# Shaping a helical minibinder against a glutaredoxin domain

The target, a glutaredoxin domain-containing protein from Litoreibacter: MSDEIEEYLSDIFSEHRVVLFINGPVQSPADAESMMARDILAALKIDFHPVDVSSDPRILPAVQERSDWQQLAQLFIDGQFICDSFNLTPALKTKQLDKILKDKKIPFDEAVAQQFRDMNP

The starting 80-residue binder: SELERQIREVEREIRRAKREYEREFAKLKEIRQEPVSSISDKLEKARKKAEVEEEIARIRQELERLYERLYKLKYALSQQ

The two are predicted to dock like this:
Amino acid sequence: MSDEIEEYLSDIFSEHRVVLFINGPVQSPADAESMMARDILAALKIDFHPVDVSSDPRILPAVQERSDWQQLAQLFIDGQFICDSFNLTPALKTKQLDKILKDKKIPFDEAVAQQFRDMNP
Amino acid sequence: SELERQIREVEREIRRAKREYEREFAKLKEIRQEPVSSISDKLEKARKKAEVEEEIARIRQELERLYERLYKLKYALSQQ
């Protein structure tokens, strides 16, 4: 893995506590998993920095190495891989995501989180 | 504890299911790259793609169920 791409990722993680790696631009993600992750974080009013992995072909392999997972979207908090497209919804449904965000003192809309759980028992 | 054993078992199931997902996704990528020279080739490619996409959907649903089970077990453990 090149020093340049690792420095880029390190800078991103140092500048932004919550980073979401997606396929395509945040305004128009290229797959359903990226759109769903974006929509959940946005609905929860989580301040996140989107990174479009298609913008530089070196990004995706570097992200995959850090997470040991191949598929997008991938949510990182404080440089740690937290959720992928399979566990984000379960984490929200079971309040595991609430716990992580509260433990790290990251603001989110708790009322919307509860509305999600009320609609998805 | 029994909860910790169940958590480890679910985590193993998740890793297995993720490996299965990766294998199916690799099949989908290869199918997308197959050359098409006829209507018959187009139809066969579409049929193969549909079969793999169906399997991917099944594995995705299993992974979501496994993660819900995992997080419920972790919550139960935190209450002890």

The site combines target loop residues W69, Q70, Q71, D84, S85 and F86 with helical residues E33, N87, P90, A91, K93, T94 and Q96. Binder helix 1 lies against the loops, where its K18 pairs with target D84. Helix 2 runs from target E33 across F86 and P90 to Q96.

All structures here are predicted, and every binding outcome is computed from them, not measured. Each design is compared with its parent, the best design up to that point.

## 1. E22→R, L63→W, E68→L

Binder E22 rests against target W69, L63 against F86, and E68 against P90 and K93, forming a salt bridge with the lysine. The design is expected to be a much weaker binder and is dropped. No reliable binding geometry emerges. Charge reversal, crowding and the missing salt bridge could each contribute.

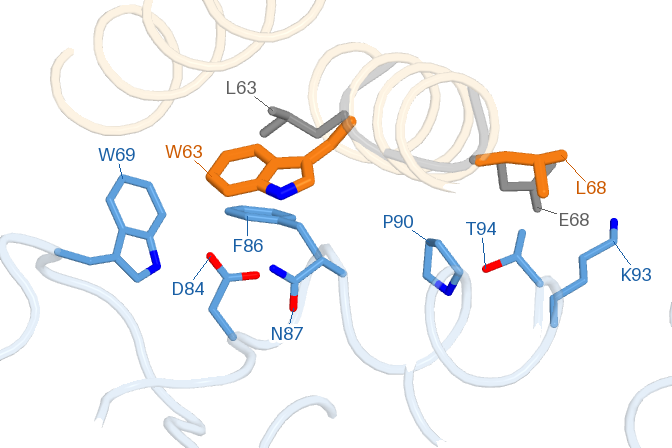
E68→L and L63→W overlaid on the parent's pose near target F86, P90 and K93, with old side chains gray, new ones orange and target residues blue. Dashes in these pictures mark polar contacts in a single prediction; some don't hold up in repeat predictions, and the text doesn't count them.

## 2. K72→R, Y75→N

On helix 2, K72 grazes target T94, while Y75 has no consistent partner. The predicted effect is positive, and this design becomes the parent. R72 now packs against T94, and N75 hydrogen-bonds to that residue's backbone. A broad guanidinium group and a short amide probably suit this polar edge, though their contributions cannot be separated.

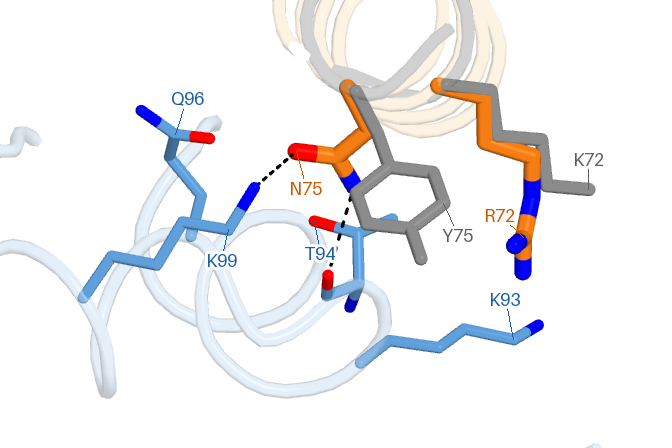
K72→R and Y75→N beside target T94 and Q96.

## 3. E22→L, R60→W, N75→Q

In the parent, E22 touches target W69 and Q70 and hydrogen-bonds to Q71. Binder R60 lies on target F86 and pairs with E33, while N75 holds the T94 backbone. The combination is computed to be highly unfavorable and is discarded, with no dependable pose. Leucine and tryptophan cannot reproduce the charged groups they replace, which may explain the result.

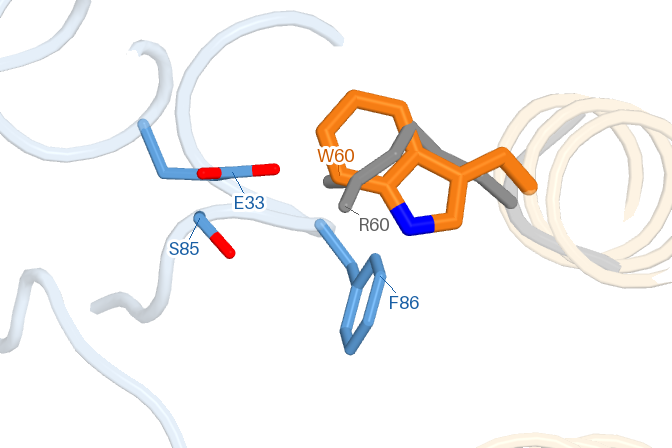
R60→W overlaid on the parent's pose near target E33, S85 and F86.

## 4. E64→Y, Y71→L

Binder E64 brushes target F86 and P90. Binder Y71 covers target N87, P90, A91, T94 and Q96, hydrogen-bonding to N87. Together the replacements are predicted to weaken binding greatly, so the parent stays. The model cannot place this binder confidently; leucine may cover too little of the patch, or the new tyrosine may fit poorly.

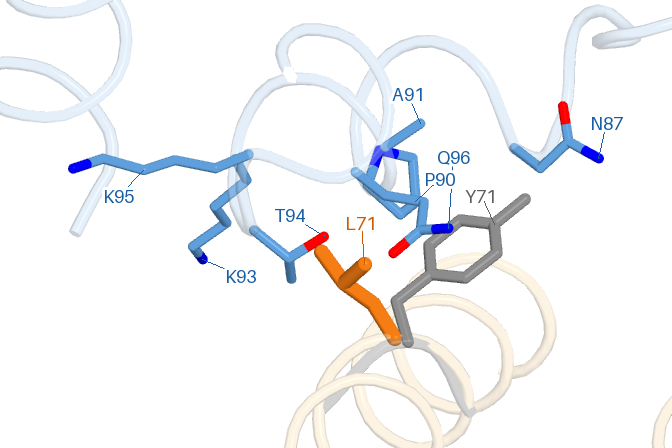
Y71→L overlaid on the parent's pose near target N87, P90 and A91.

## 5. F25→Q, Y71→Q, N75→S

Binder F25 lightly touches target Q71, the Y71 ring spans the patch around target P90, and N75 bonds to target T94. This set is predicted to be very harmful and is rejected. Its placement is uncertain, but losing the broad ring at binder position 71 is a plausible cause.

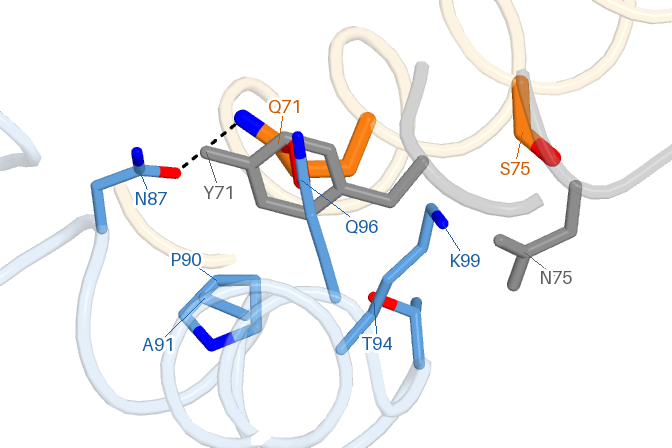
Y71→Q and N75→S near target N87, P90 and T94.

## 6. Y21→L, R60→S

Both original residues pack on target F86; binder Y21 also meets target Q71, and R60 pairs with E33. The predicted effect is strongly negative, leaving the parent unchanged. No convincing complex forms in the model. Smaller side chains probably leave F86 less enclosed, and serine cannot supply the salt bridge.

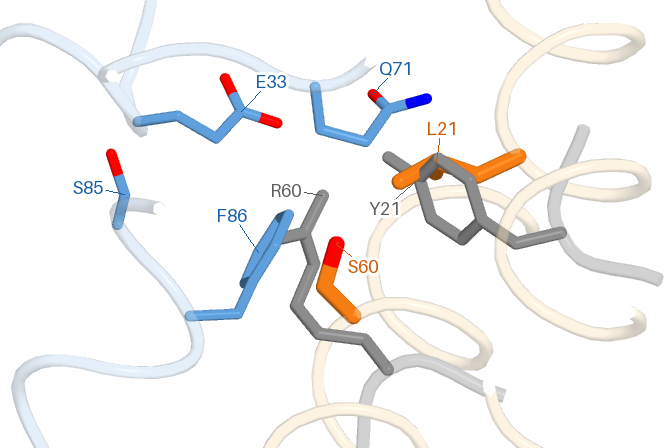
R60→S and Y21→L near target E33, Q71 and F86.

## 7. E22→K, E64→A

Binder E22 sits against the target's W69–Q71 loop, while E64 only skims F86 and P90. A much weaker binder is expected, and the pair is abandoned. The pose is unresolved. Lysine cannot accept a hydrogen bond as glutamate does, but removing the acid at 64 may matter too.

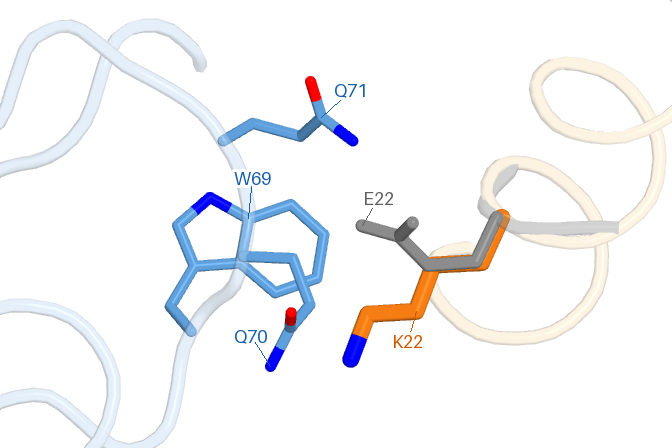
E22→K overlaid on the parent's pose beside target W69, Q70 and Q71.

## 8. Y71→F

This replacement removes just the hydroxyl from binder Y71, whose contacts include a hydrogen bond to target N87. It is predicted to be harmless but brings no clear gain, so the parent is retained. Phenylalanine covers the same target residues without that bond, suggesting that the ring does the important work.

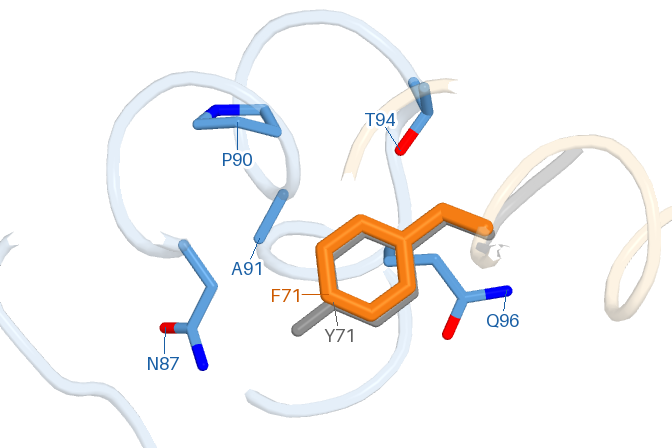
Y71→F against target N87, P90, A91, T94 and Q96.

## 9. L63→F

Binder L63 packs against target F86. Phenylalanine here is computed to be unfavorable and is not kept. It still meets F86, but the binder loses its K18 salt bridge to target D84 and its Y71 hydrogen bond to target N87. The larger side chain may nudge the helices out of alignment.

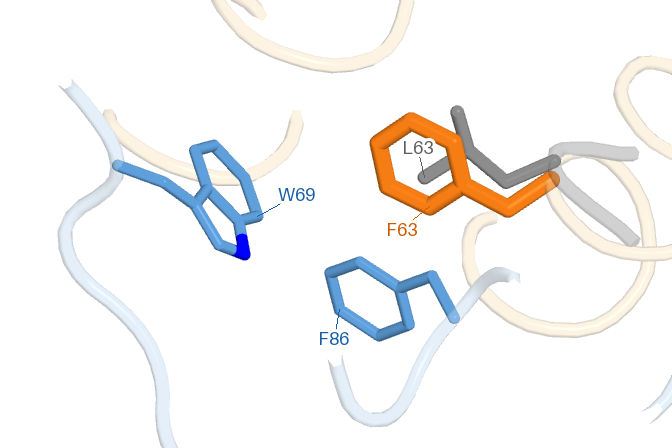
L63→F near target W69 and F86.

## 10. I56→L

I56, on binder helix 2, makes no lasting contact with the target. The replacement is predicted to strengthen binding and is carried forward. L56 also stays clear of the target, so contacts do not explain the gain. Leucine favors helices more than isoleucine does and might steady the segment bearing R60.

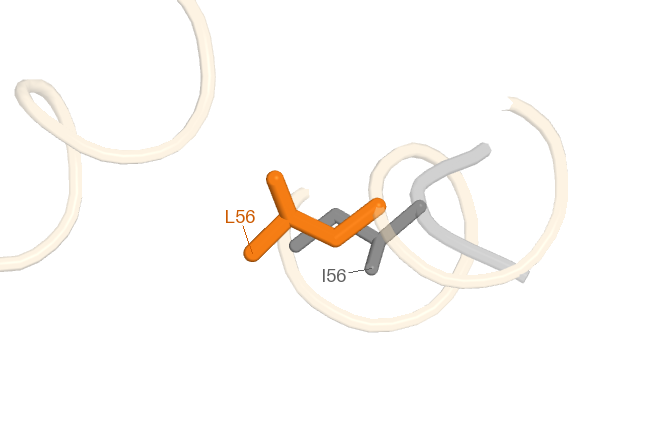
I56→L, with no target residue close enough to be drawn.

## 11. R60→K, E68→Y

Binder R60 now hydrogen-bonds to target S85 besides contacting E33 and F86, and E68 pairs with target K93. These replacements are predicted to weaken binding severely and are set aside. The model finds no trustworthy pose. Lysine keeps the charge but lacks arginine's array of hydrogen-bond donors, while tyrosine forfeits the K93 salt bridge; either could be responsible.

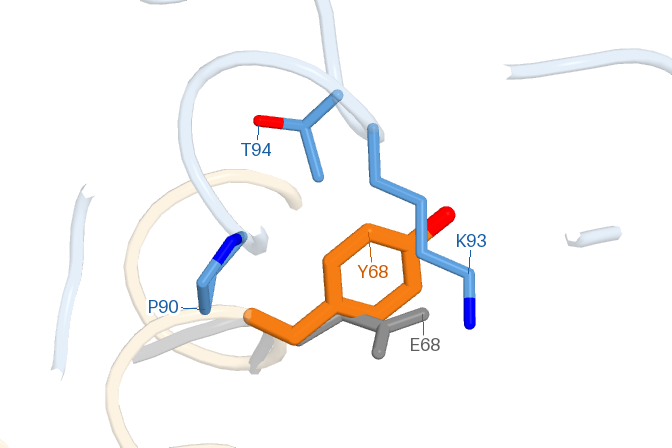
E68→Y overlaid on the parent's pose near target P90, K93 and T94.

## 12. F25→K, N75→I

Binder F25 lies against target Q71, and N75 bonds to the target T94 backbone. The predicted effect is negative, and the parent stands. Both new side chains merely graze those partners, and binder Y71 loses its bond to target N87. Isoleucine has no side-chain donor for T94, which probably contributes alongside the looser packing at 25.

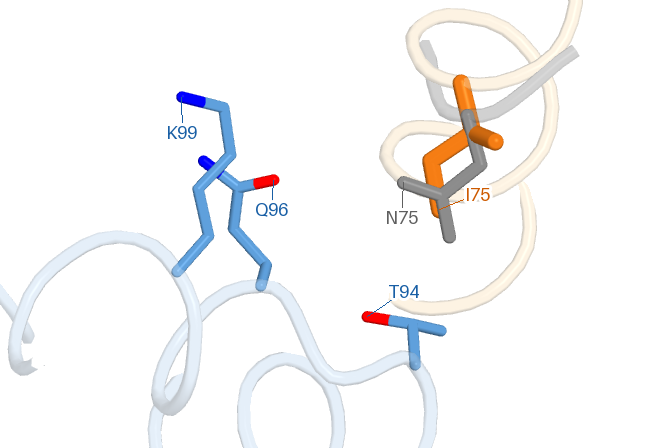
N75→I near target T94 and Q96.

## 13. R60→V, R72→D, N75→S

Binder R60 engages target E33, S85 and F86, while R72 and N75 both meet target T94. The design is computed to be very unfavorable and goes no further. Its binding geometry is undetermined. Shorter side chains may lose their reach at both ends of the site.

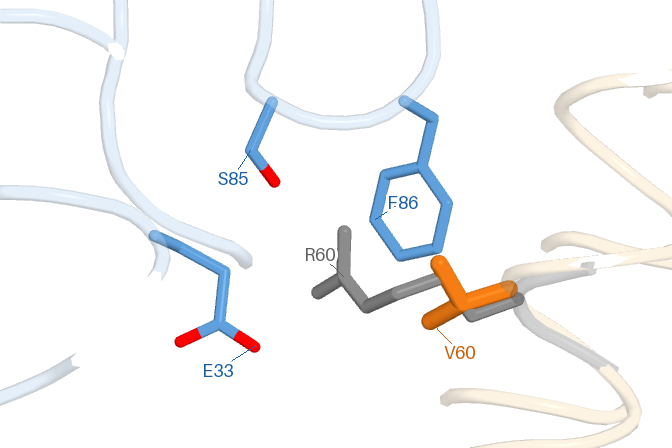
R60→V overlaid on the parent's pose near target E33, S85 and F86.

## 14. Y71→F, K74→E, Q79→E

Binder Y71 covers the patch around target P90, whereas K74 and Q79 have no regular partners. This design is expected to be a stronger binder and becomes the parent. F71 preserves the packing, E74 brushes target Q96, and E79 remains free. Elsewhere, binder K18 gains contact with target F86, and R60 bonds to the S85 backbone. Since Y71→F alone was neutral in an earlier parent, the added acids may help indirectly.

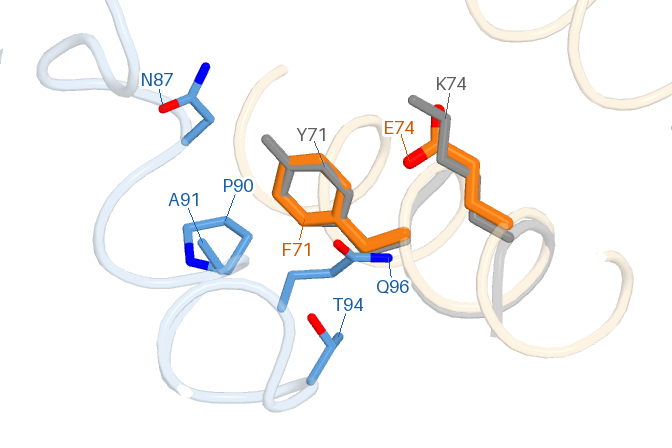
Y71→F and K74→E near target P90, T94 and Q96.

## 15. Y21→A, E68→K, E74→D

Binder Y21 packs on target Q71 and F86, E68 pairs with K93, and E74 skims Q96. The set is predicted to be very harmful and is rejected. The binder shifts: A21 retains only F86, K68 meets target T94, and D74 grazes target Q96 and K99. Binder R19 finds target D68, but the bonds from binder K18 and E22 disappear. Lost ring packing and repulsion from target K93 may drive the move.

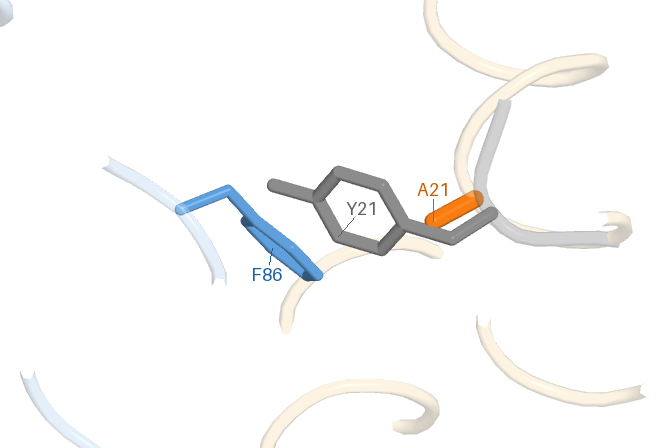
Y21→A near target F86, with the parent laid onto the new pose.

## 16. Y21→F, E22→M, F71→P

Binder Y21 and E22 both contact target Q71, the latter through a hydrogen bond, and binder F71 covers the target's P90 patch. The predicted effect is sharply negative, so none is adopted. No credible pose results. Proline is a likely culprit because it removes the ring and disrupts helical hydrogen bonding, though methionine also sacrifices a polar contact.

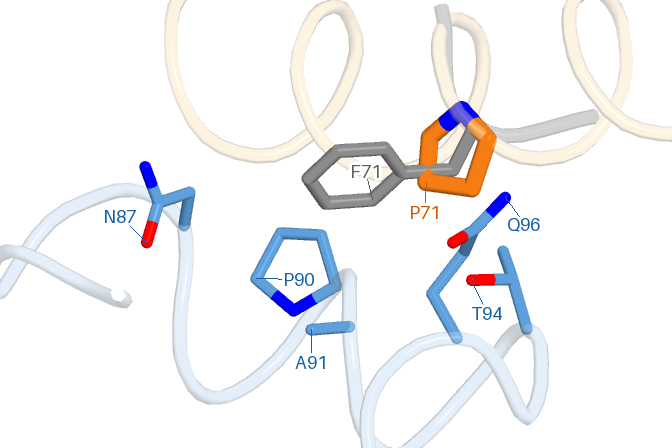
F71→P overlaid on the parent's pose near target N87, P90 and A91.

## 17. E64→I

Binder E64 packs against target P90. This single replacement is predicted to weaken binding greatly and is discarded. I64 only grazes target T89, while binder E22 loses target Q71 and R60 loses a hydrogen bond to target S85. Glutamate may help orient the whole binder, although its modest contact does not explain so large an effect.

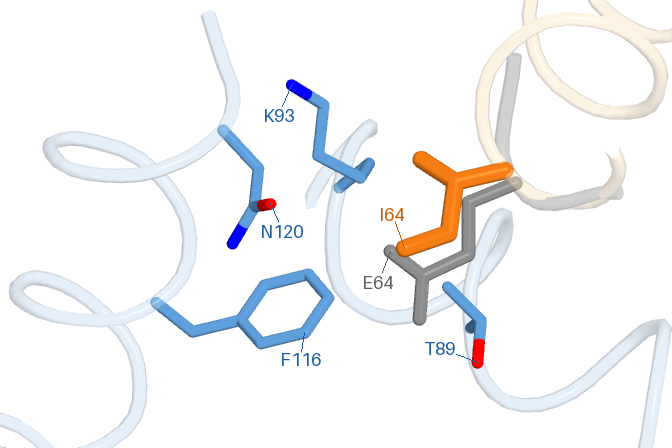
E64→I near target T89 and K93, with the parent laid onto the new pose.

## 18. K18→Q, F71→L, N75→I

Binder K18 pairs with target D84 and touches W69 and F86. At the other end, F71 covers the target's P90 patch, and N75 hydrogen-bonds to T94 and Q96. The combination is computed to be strongly unfavorable and is not retained. The model gives no secure placement, plausibly because a salt bridge, ring and amide vanish together.

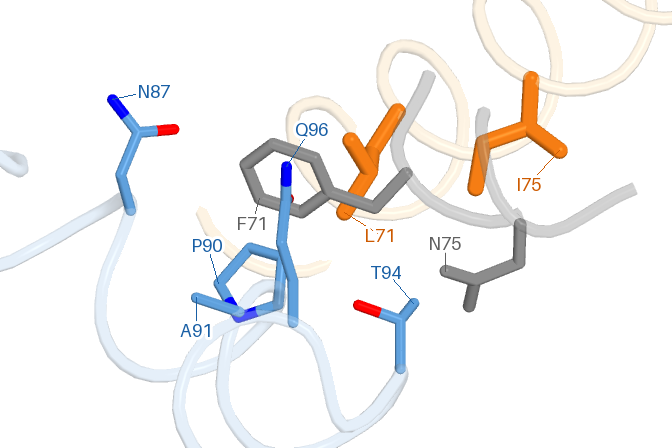
F71→L and N75→I near target P90, T94 and Q96.

## What the target wants

Design 14 is the best overall, carrying I56→L, Y71→F, K72→R, K74→E, Y75→N and Q79→E. Its interface is modelled confidently, and it is expected to be a much stronger binder than the start.

Its sequence: SELERQIREVEREIRRAKREYEREFAKLKEIRQEPVSSISDKLEKARKKAEVEEELARIRQELERLYERLFRLENALSEQ

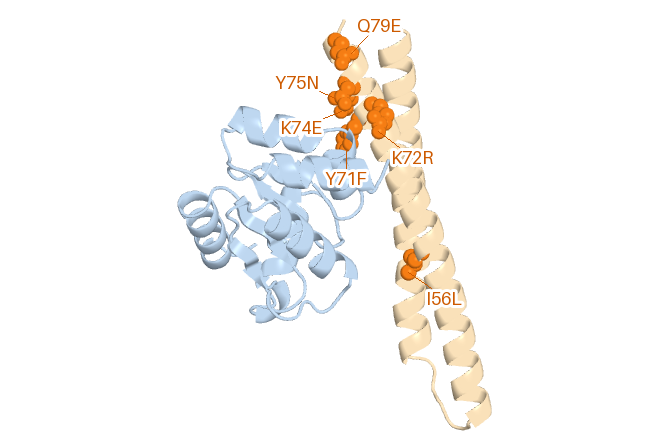
The final complex, with the target pale blue, the binder pale orange and side chains that differ from the start as orange spheres.

The predictions favor enclosing target F86 with binder Y21, L63 and Y67, and covering the patch around target P90 with an aromatic ring at 71, whose hydroxyl appears optional. Around this core, they favor complementary charges: binder K18 for target D84, R60 for E33, and E68 for K93. Binder E22 and F25 meet target Q71, while R72 and an amide at 75 suit the T94 edge. Leucine at 56 helps without touching the target.

The predictions argue most directly against enlarging binder L63 to phenylalanine or replacing E64 with isoleucine. They also discourage giving up the ring at 71 or disturbing E22 and the salt bridges, although that evidence comes from combined replacements.